Q: How can a nanobody grip a site made of strands and loops, where oily side chains lie among charged ones and exposed backbone needs hydrogen-bond partners? The target is the DNA-binding protein HU from Limosilactobacillus.

Target sequence: MKKKQDLVEIIAKQQEVTKKEANKIIDAFTNGVREILANKESISLAGFGKFVTEHKEEAQRVLGFTGELVTIPAHYVYKAKLSKAIVK

Starting nanobody: QVQLVESGGGLVQAGGSLRLSCTASGRGLSILSMAWFRQAPGKERDRVSAITVSSGSTWYHDSVKGRFTISRDNAKNTVYLQMNSLKPEDTAVYYCAAEVYDYYFSDEIEVYWGQGTQVTVSS

The predicted pose of the binder on its target:
Amino acid sequence: MKKKQDLVEIIAKQQEVTKKEANKIIDAFTNGVREILANKESISLAGFGKFVTEHKEEAQRVLGFTGELVTIPAHYVYKAKLSKAIVK
Amino acid sequence: QVQLVESGGGLVQAGGSLRLSCTASGRGLSILSMAWFRQAPGKERDRVSAITVSSGSTWYHDSVKGRFTISRDNAKNTVYLQMNSLKPEDTAVYYCAAEVYDYYFSDEIEVYWGQGTQVTVSS
């Protein structure tokens, strides 16, 4: 499993910058996406993927173990999906 | 992720009693119900009893009604199965299960399972 440090090294080489500068580039991206999701918004990055906030209305669900109807209150769900273009 | 840990299984004579416990642990997930299932060798896994967390409503398989009681300790996130008047046909591996809803990343109810605890009832 690759980790953040592996991506730092890739970016540093690709962009001919220090590992410190590459780390800042990664943090700028992830913090920007976090801010969009924190505001209950979504972003699509063409050719790469999207990060989505979905509002879920209050709903009732039947539980399989007891058969009882329970209420799921309204909330937000957060998802990420890759673009098909990311894999040639 | 939810982890379920059962305890309290063992060997007991027919007519005896055992109390099973299942403790749920895990990050910030909403457990909606908990249940006990059992599986004897060569048989399907059968639902024994269940409880809805919010209401305390219970369900029992007909074969255990009047003998088994499911209960929950709200403070410890633990369910119990009190098994009285045990019979040899109650011999099985007993599994704890939970129906869990993740308010952040899923809009589905997922089922989690424990590892199981052996109950053996001798005649």

A: It has to match both kinds of chemistry. Every structure and binding outcome here is computed, not measured. At the start, nanobody S33, A35, F37, R47, A50, A97, E99 and V111 surround the target's loop residue F65. CDR2 hydrogen-bonds to target E68, and CDR3 reaches along the strands. Numbering is sequential along each chain, not an antibody scheme. Each design mutates the baseline, the best nanobody so far.

Q: What does D to Y at position 107 do? This CDR3 aspartate forms a salt bridge with target K56.

A: The prediction is about unchanged, so the baseline stays. Y107 contacts target V77 and hydrogen-bonds to the Y78 backbone, while its own backbone bonds to K56. Other contacts shift, and nanobody Y104 loses its backbone pairing with target Y78, so gains and losses may cancel.

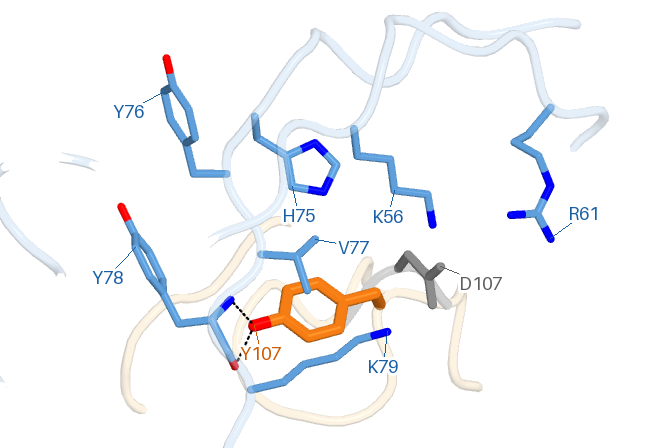
D to Y at position 107, with the old side chain gray, the new one orange and target residues, including K56, V77 and Y78, blue. Here and below, any dashes link polar atoms that lie close in one sampled model; some don't hold up in repeat predictions, and the text doesn't count them.

Q: And S to V at position 33, in CDR1, where serine lies against target F65?

A: It is expected to hurt. Valine touches target L63 as well as F65, but nanobody A50 loses F65 and T52 loses its hydrogen bond to target T66. The branched side chain probably crowds its neighbours.

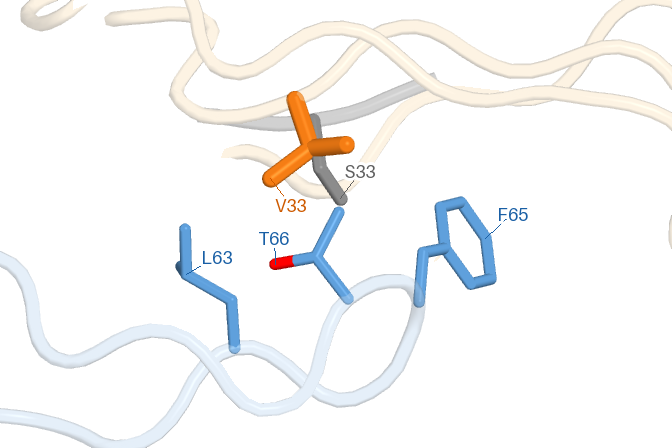
S to V at position 33, with target L63, F65 and T66.

Q: A50 in CDR2 also touches target F65. What about A to H at position 50?

A: This design underperforms in silico. Histidine meets target T66 instead, nanobody S33 loses F65, and R47 loses its bond to the target's G64 backbone. The ring seems too large for the pocket wall.

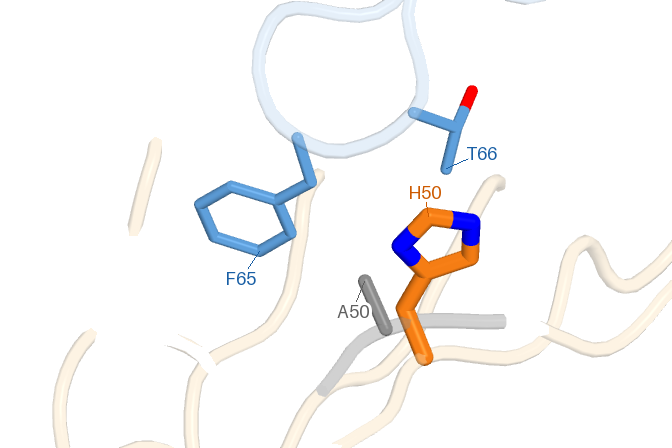
A to H at position 50, with target F65 and T66.

Q: How does S to N at position 55 fare? That CDR2 serine hydrogen-bonds to target E68.

A: The calculation has no real preference, and serine stays. Asparagine supplies the same kind of bond, which may be enough, although nanobody T52 loses its own bond to E68.

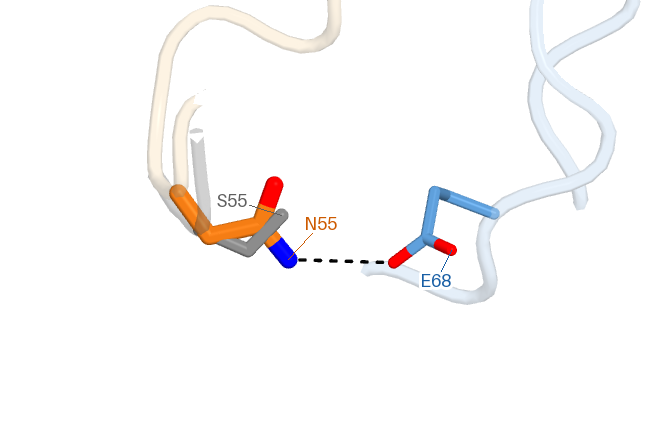
S to N at position 55, with target E68.

Q: What about A to W at position 35 together with E to L at position 99? Both old residues touch target F65, and E99 also contacts L63 and G64 and bonds to the G64 and F65 backbone.

A: The pair is strongly disfavored by the calculation. No reliable arrangement of the complex emerges, so new contacts cannot be described. Tryptophan may fill the space F65 needs, and leucine's side chain cannot hydrogen-bond, but neither mutation can be blamed alone.

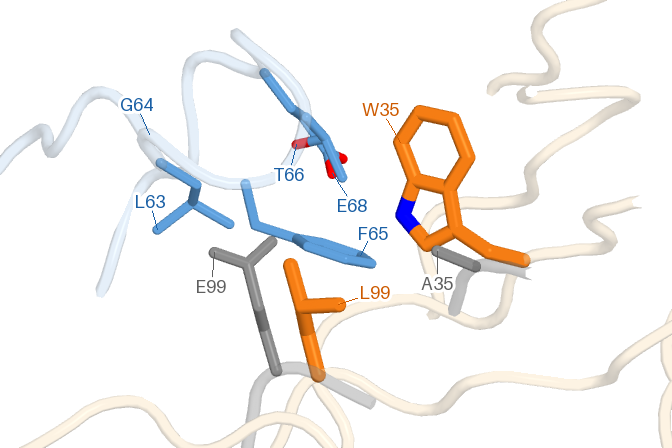
A to W at position 35 and E to L at position 99, with target L63, G64 and F65.

Q: Y103 in CDR3 rests on target I72, P73 and H75. What follows from Y to W at position 103?

A: The predicted effect is neutral, and tyrosine is retained. Tryptophan covers the same residues, suggesting that either aromatic ring suits this patch.

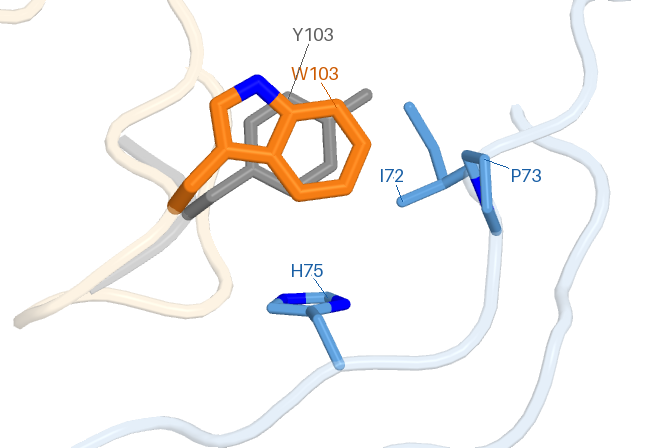
Y to W at position 103, with target I72, P73 and H75.

Q: And D to G at position 107, replacing the aspartate paired with target K56?

A: This design is more likely to bind, by the model, and becomes the baseline. Glycine only grazes target R61, H75 and V77, so direct contacts do not explain the gain. Its backbone freedom may help CDR3 settle.

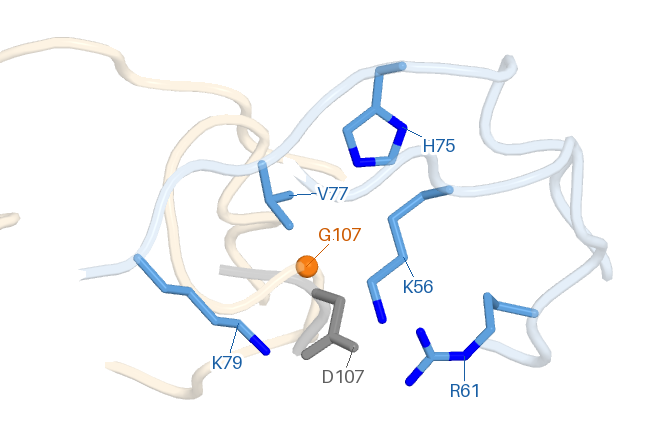
D to G at position 107, with target K56, R61, H75 and V77.

Q: What about Y to L at position 101? This CDR3 tyrosine touches target I72 and H75 and hydrogen-bonds to the latter.

A: The predicted effect is negative. Leucine keeps only I72. Nanobody Y103 gains a backbone bond to target H75 but slips off I72 and P73, and nanobody L32 loses I72 too. The tyrosine probably both holds H75 and organizes its neighbours.

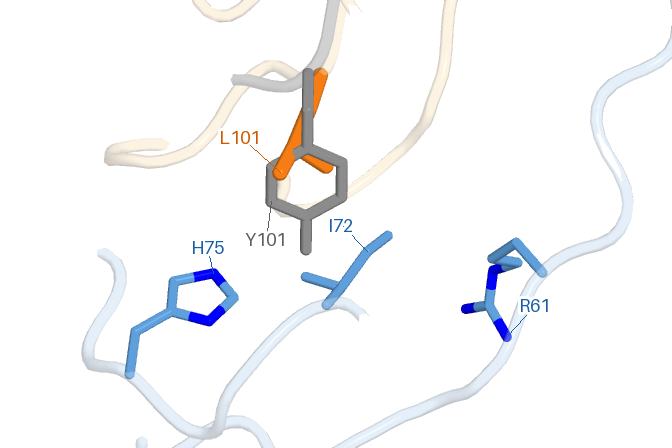
Y to L at position 101, with target R61, I72 and H75.

Q: Suppose A to D at position 98 comes with Y to F at position 104, both in CDR3? A98 hardly reaches target F65, while Y104 pairs backbone to backbone with target Y78.

A: The combination outperforms the baseline in silico, and both mutations carry forward. D98 remains marginal to the interface. F104 keeps the backbone bond and now also lies against Y78. That aromatic contact is a plausible cause, but the two mutations' effects cannot be separated.

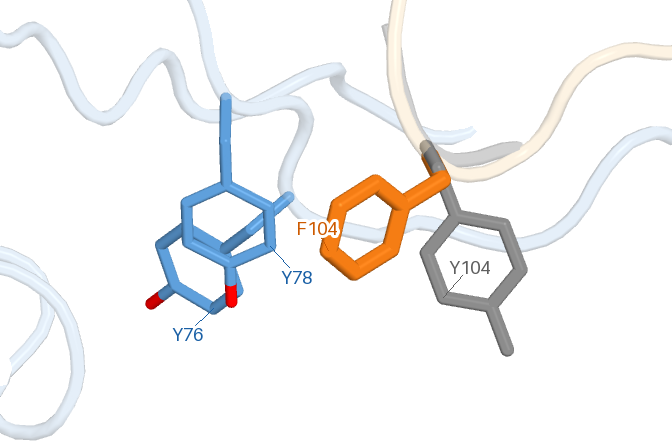
Y to F at position 104, with target Y76 and Y78.

Q: T52 in CDR2 contacts target L63 and E68 and hydrogen-bonds to T66 and E68. What does T to A at position 52 do?

A: It comes out roughly level in the model and is not kept. Alanine scarcely reaches those residues, so the threonine's bonds seem dispensable, perhaps because water can replace them.

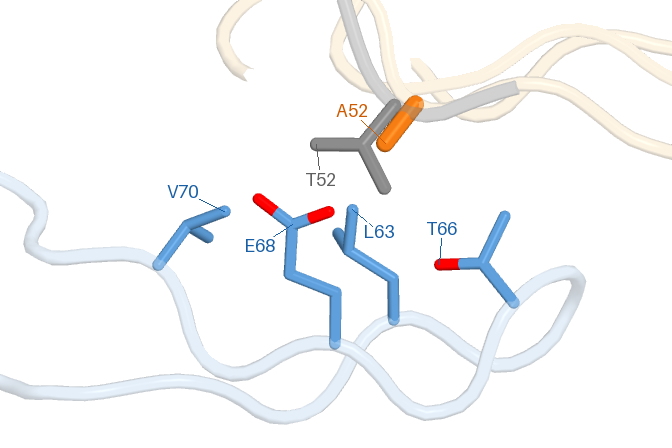
T to A at position 52, with target L63, T66 and E68.

Q: And L to F at position 32, where the CDR1 leucine sits against target L63 and I72?

A: Predicted binding hardly moves, so leucine remains. Phenylalanine adds target V70, but nanobody Y103 loses target P73, possibly an even trade.

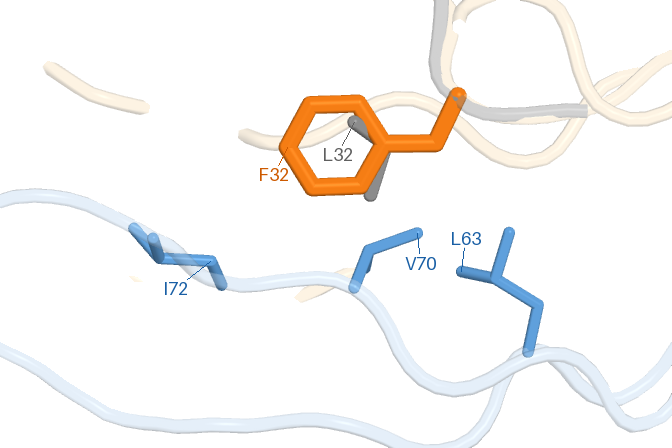
L to F at position 32, with target L63, V70 and I72.

Q: What about Y to L at position 103, the tyrosine on target I72, P73 and H75?

A: It is expected to hurt greatly. Leucine reaches only H75. Since tryptophan is tolerated here, the patch appears to need a broad ring, and hydrophobicity alone falls short.

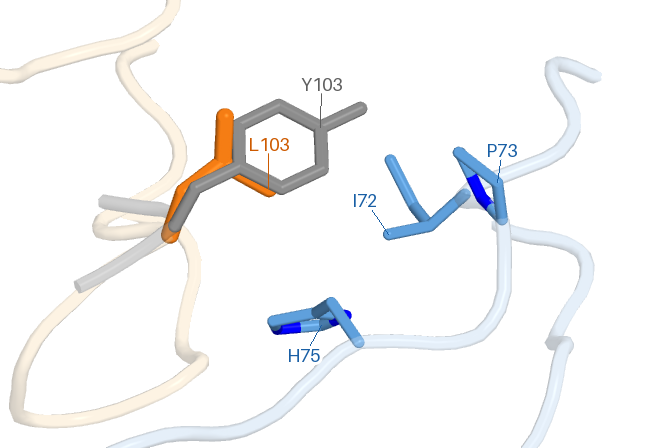
Y to L at position 103, with target I72, P73 and H75.

Q: How does G to L at position 107 fare, given that glycine just brushes target R61, H75 and V77?

A: The design is far less likely to bind, by the model. Leucine contacts target K56 and V77, and a salt bridge that the baseline has between nanobody E108 and target R61 disappears. Bulk alone is a poor explanation, since tyrosine matches aspartate here in the starting design. The loop may now depend on a shape that glycine allows.

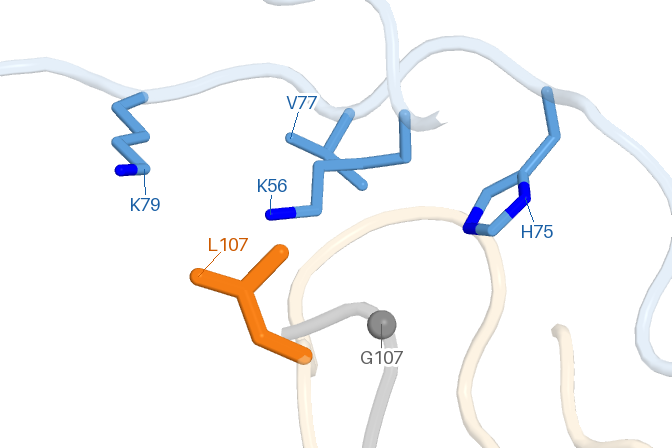
G to L at position 107, with target K56, H75, V77 and K79.

Q: Its neighbour S106 makes only faint contact with target K56 and V77. What about S to G at position 106?

A: It is favored by the calculation and joins the baseline. Glycine merely skims V77, while nanobody L32 loses target I72 and E108 loses its bridge to target R61. The contacts do not account for the gain, which may again reflect loop freedom. Losing that bridge is also unlikely to explain the L107 result by itself.

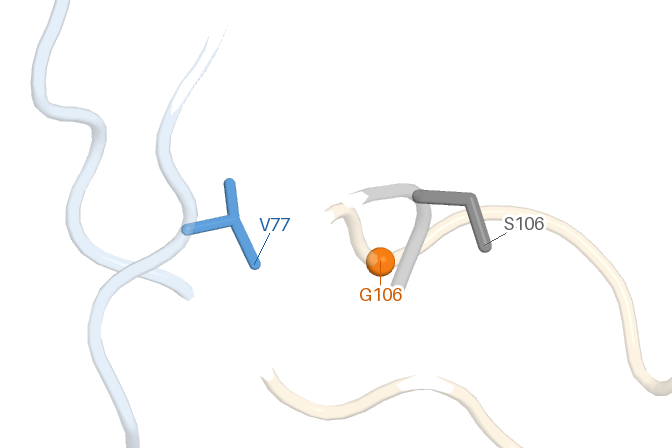
S to G at position 106, with target V77.

Q: And A to V at position 35, where the CDR1 alanine touches target F65?

A: That underperforms in silico. Valine still touches F65, but nanobody S33 and A50 no longer do, and R47 loses its bond to the target's G64 backbone. Even modest extra bulk seems to displace F65.

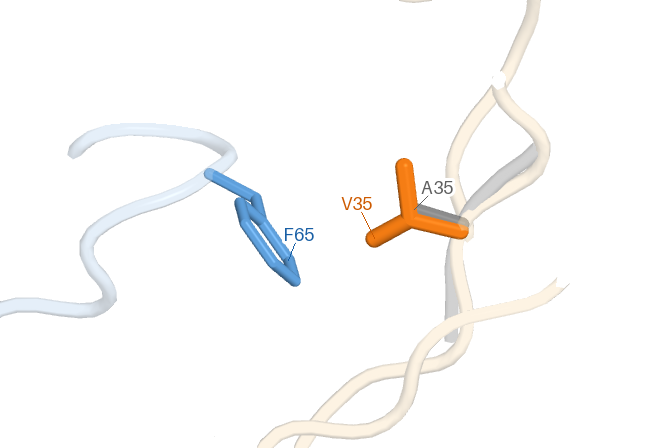
A to V at position 35, with target F65.

Q: What about Y to L at position 103 with F to D at position 105? Y103 covers target I72, P73 and H75, while F105 in this baseline only skirts V77, Y78 and K79.

A: The predicted effect is strongly negative. L103 again holds only H75, and D105 stays peripheral. The leucine mutation alone carries a large penalty on an earlier baseline, so it could explain this, leaving the aspartate's part uncertain.

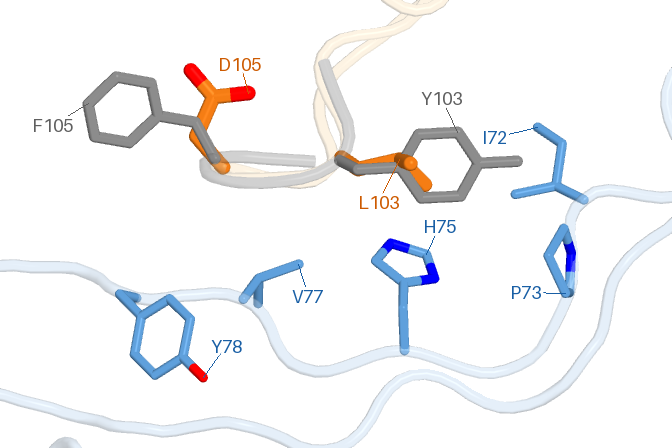
Y to L at position 103 and F to D at position 105, with target I72, P73, H75, V77 and Y78.

Q: S57 in CDR2 hydrogen-bonds to target E68. What does S to R at position 57 do?

A: It makes little computed difference, and the baseline stands. Arginine lies against E68 without the hydrogen bond, and no salt bridge appears despite the opposite charges.

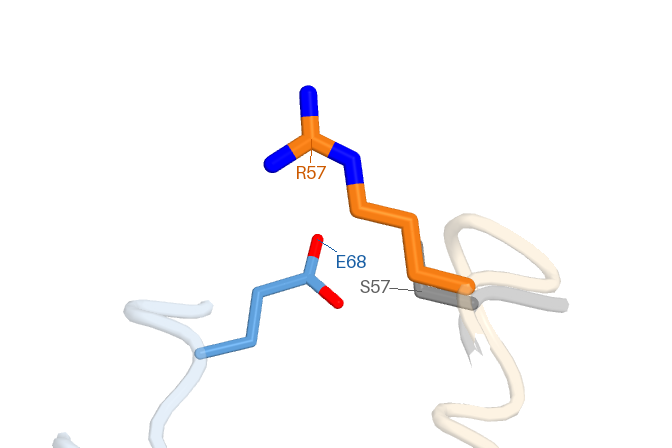
S to R at position 57, with target E68.

Q: Which design comes out best overall?

A: The one combining A to D at position 98, Y to F at position 104, S to G at position 106 and D to G at position 107. It is far more likely to bind than the start, by the model, and its interface is predicted with confidence.

Final nanobody: QVQLVESGGGLVQAGGSLRLSCTASGRGLSILSMAWFRQAPGKERDRVSAITVSSGSTWYHDSVKGRFTISRDNAKNTVYLQMNSLKPEDTAVYYCADEVYDYFFGGEIEVYWGQGTQVTVSS

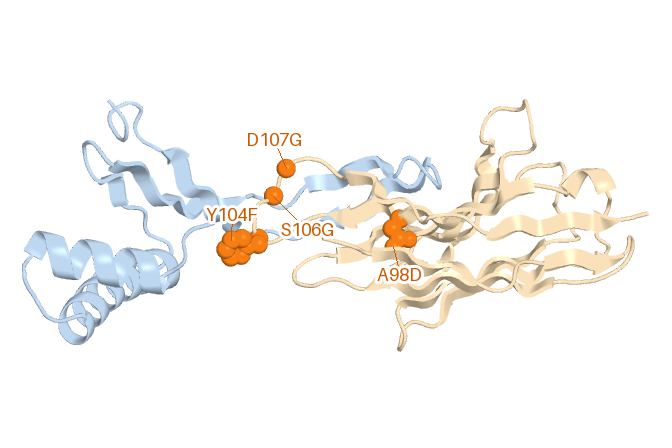
The whole final complex, with the target pale blue, the nanobody pale orange and side chains that differ from the start as orange spheres.

Q: So what does this target want from a binder?

A: The predictions favor a pocket for target F65 lined by small residues at nanobody positions 33, 35 and 50, with R47 and E99 bonding to the target loop's backbone. Over target I72, P73 and H75, they favor tyrosine at 101 and a broad aromatic at 103. They also favor F104 against target Y78, assessed only alongside D98, and glycines at 106 and 107. The CDR2 contacts with target E68 each tolerate a substitution, without predicted gain. What they disfavor is extra bulk in the F65 pocket and leucine at 101, 103 or 107.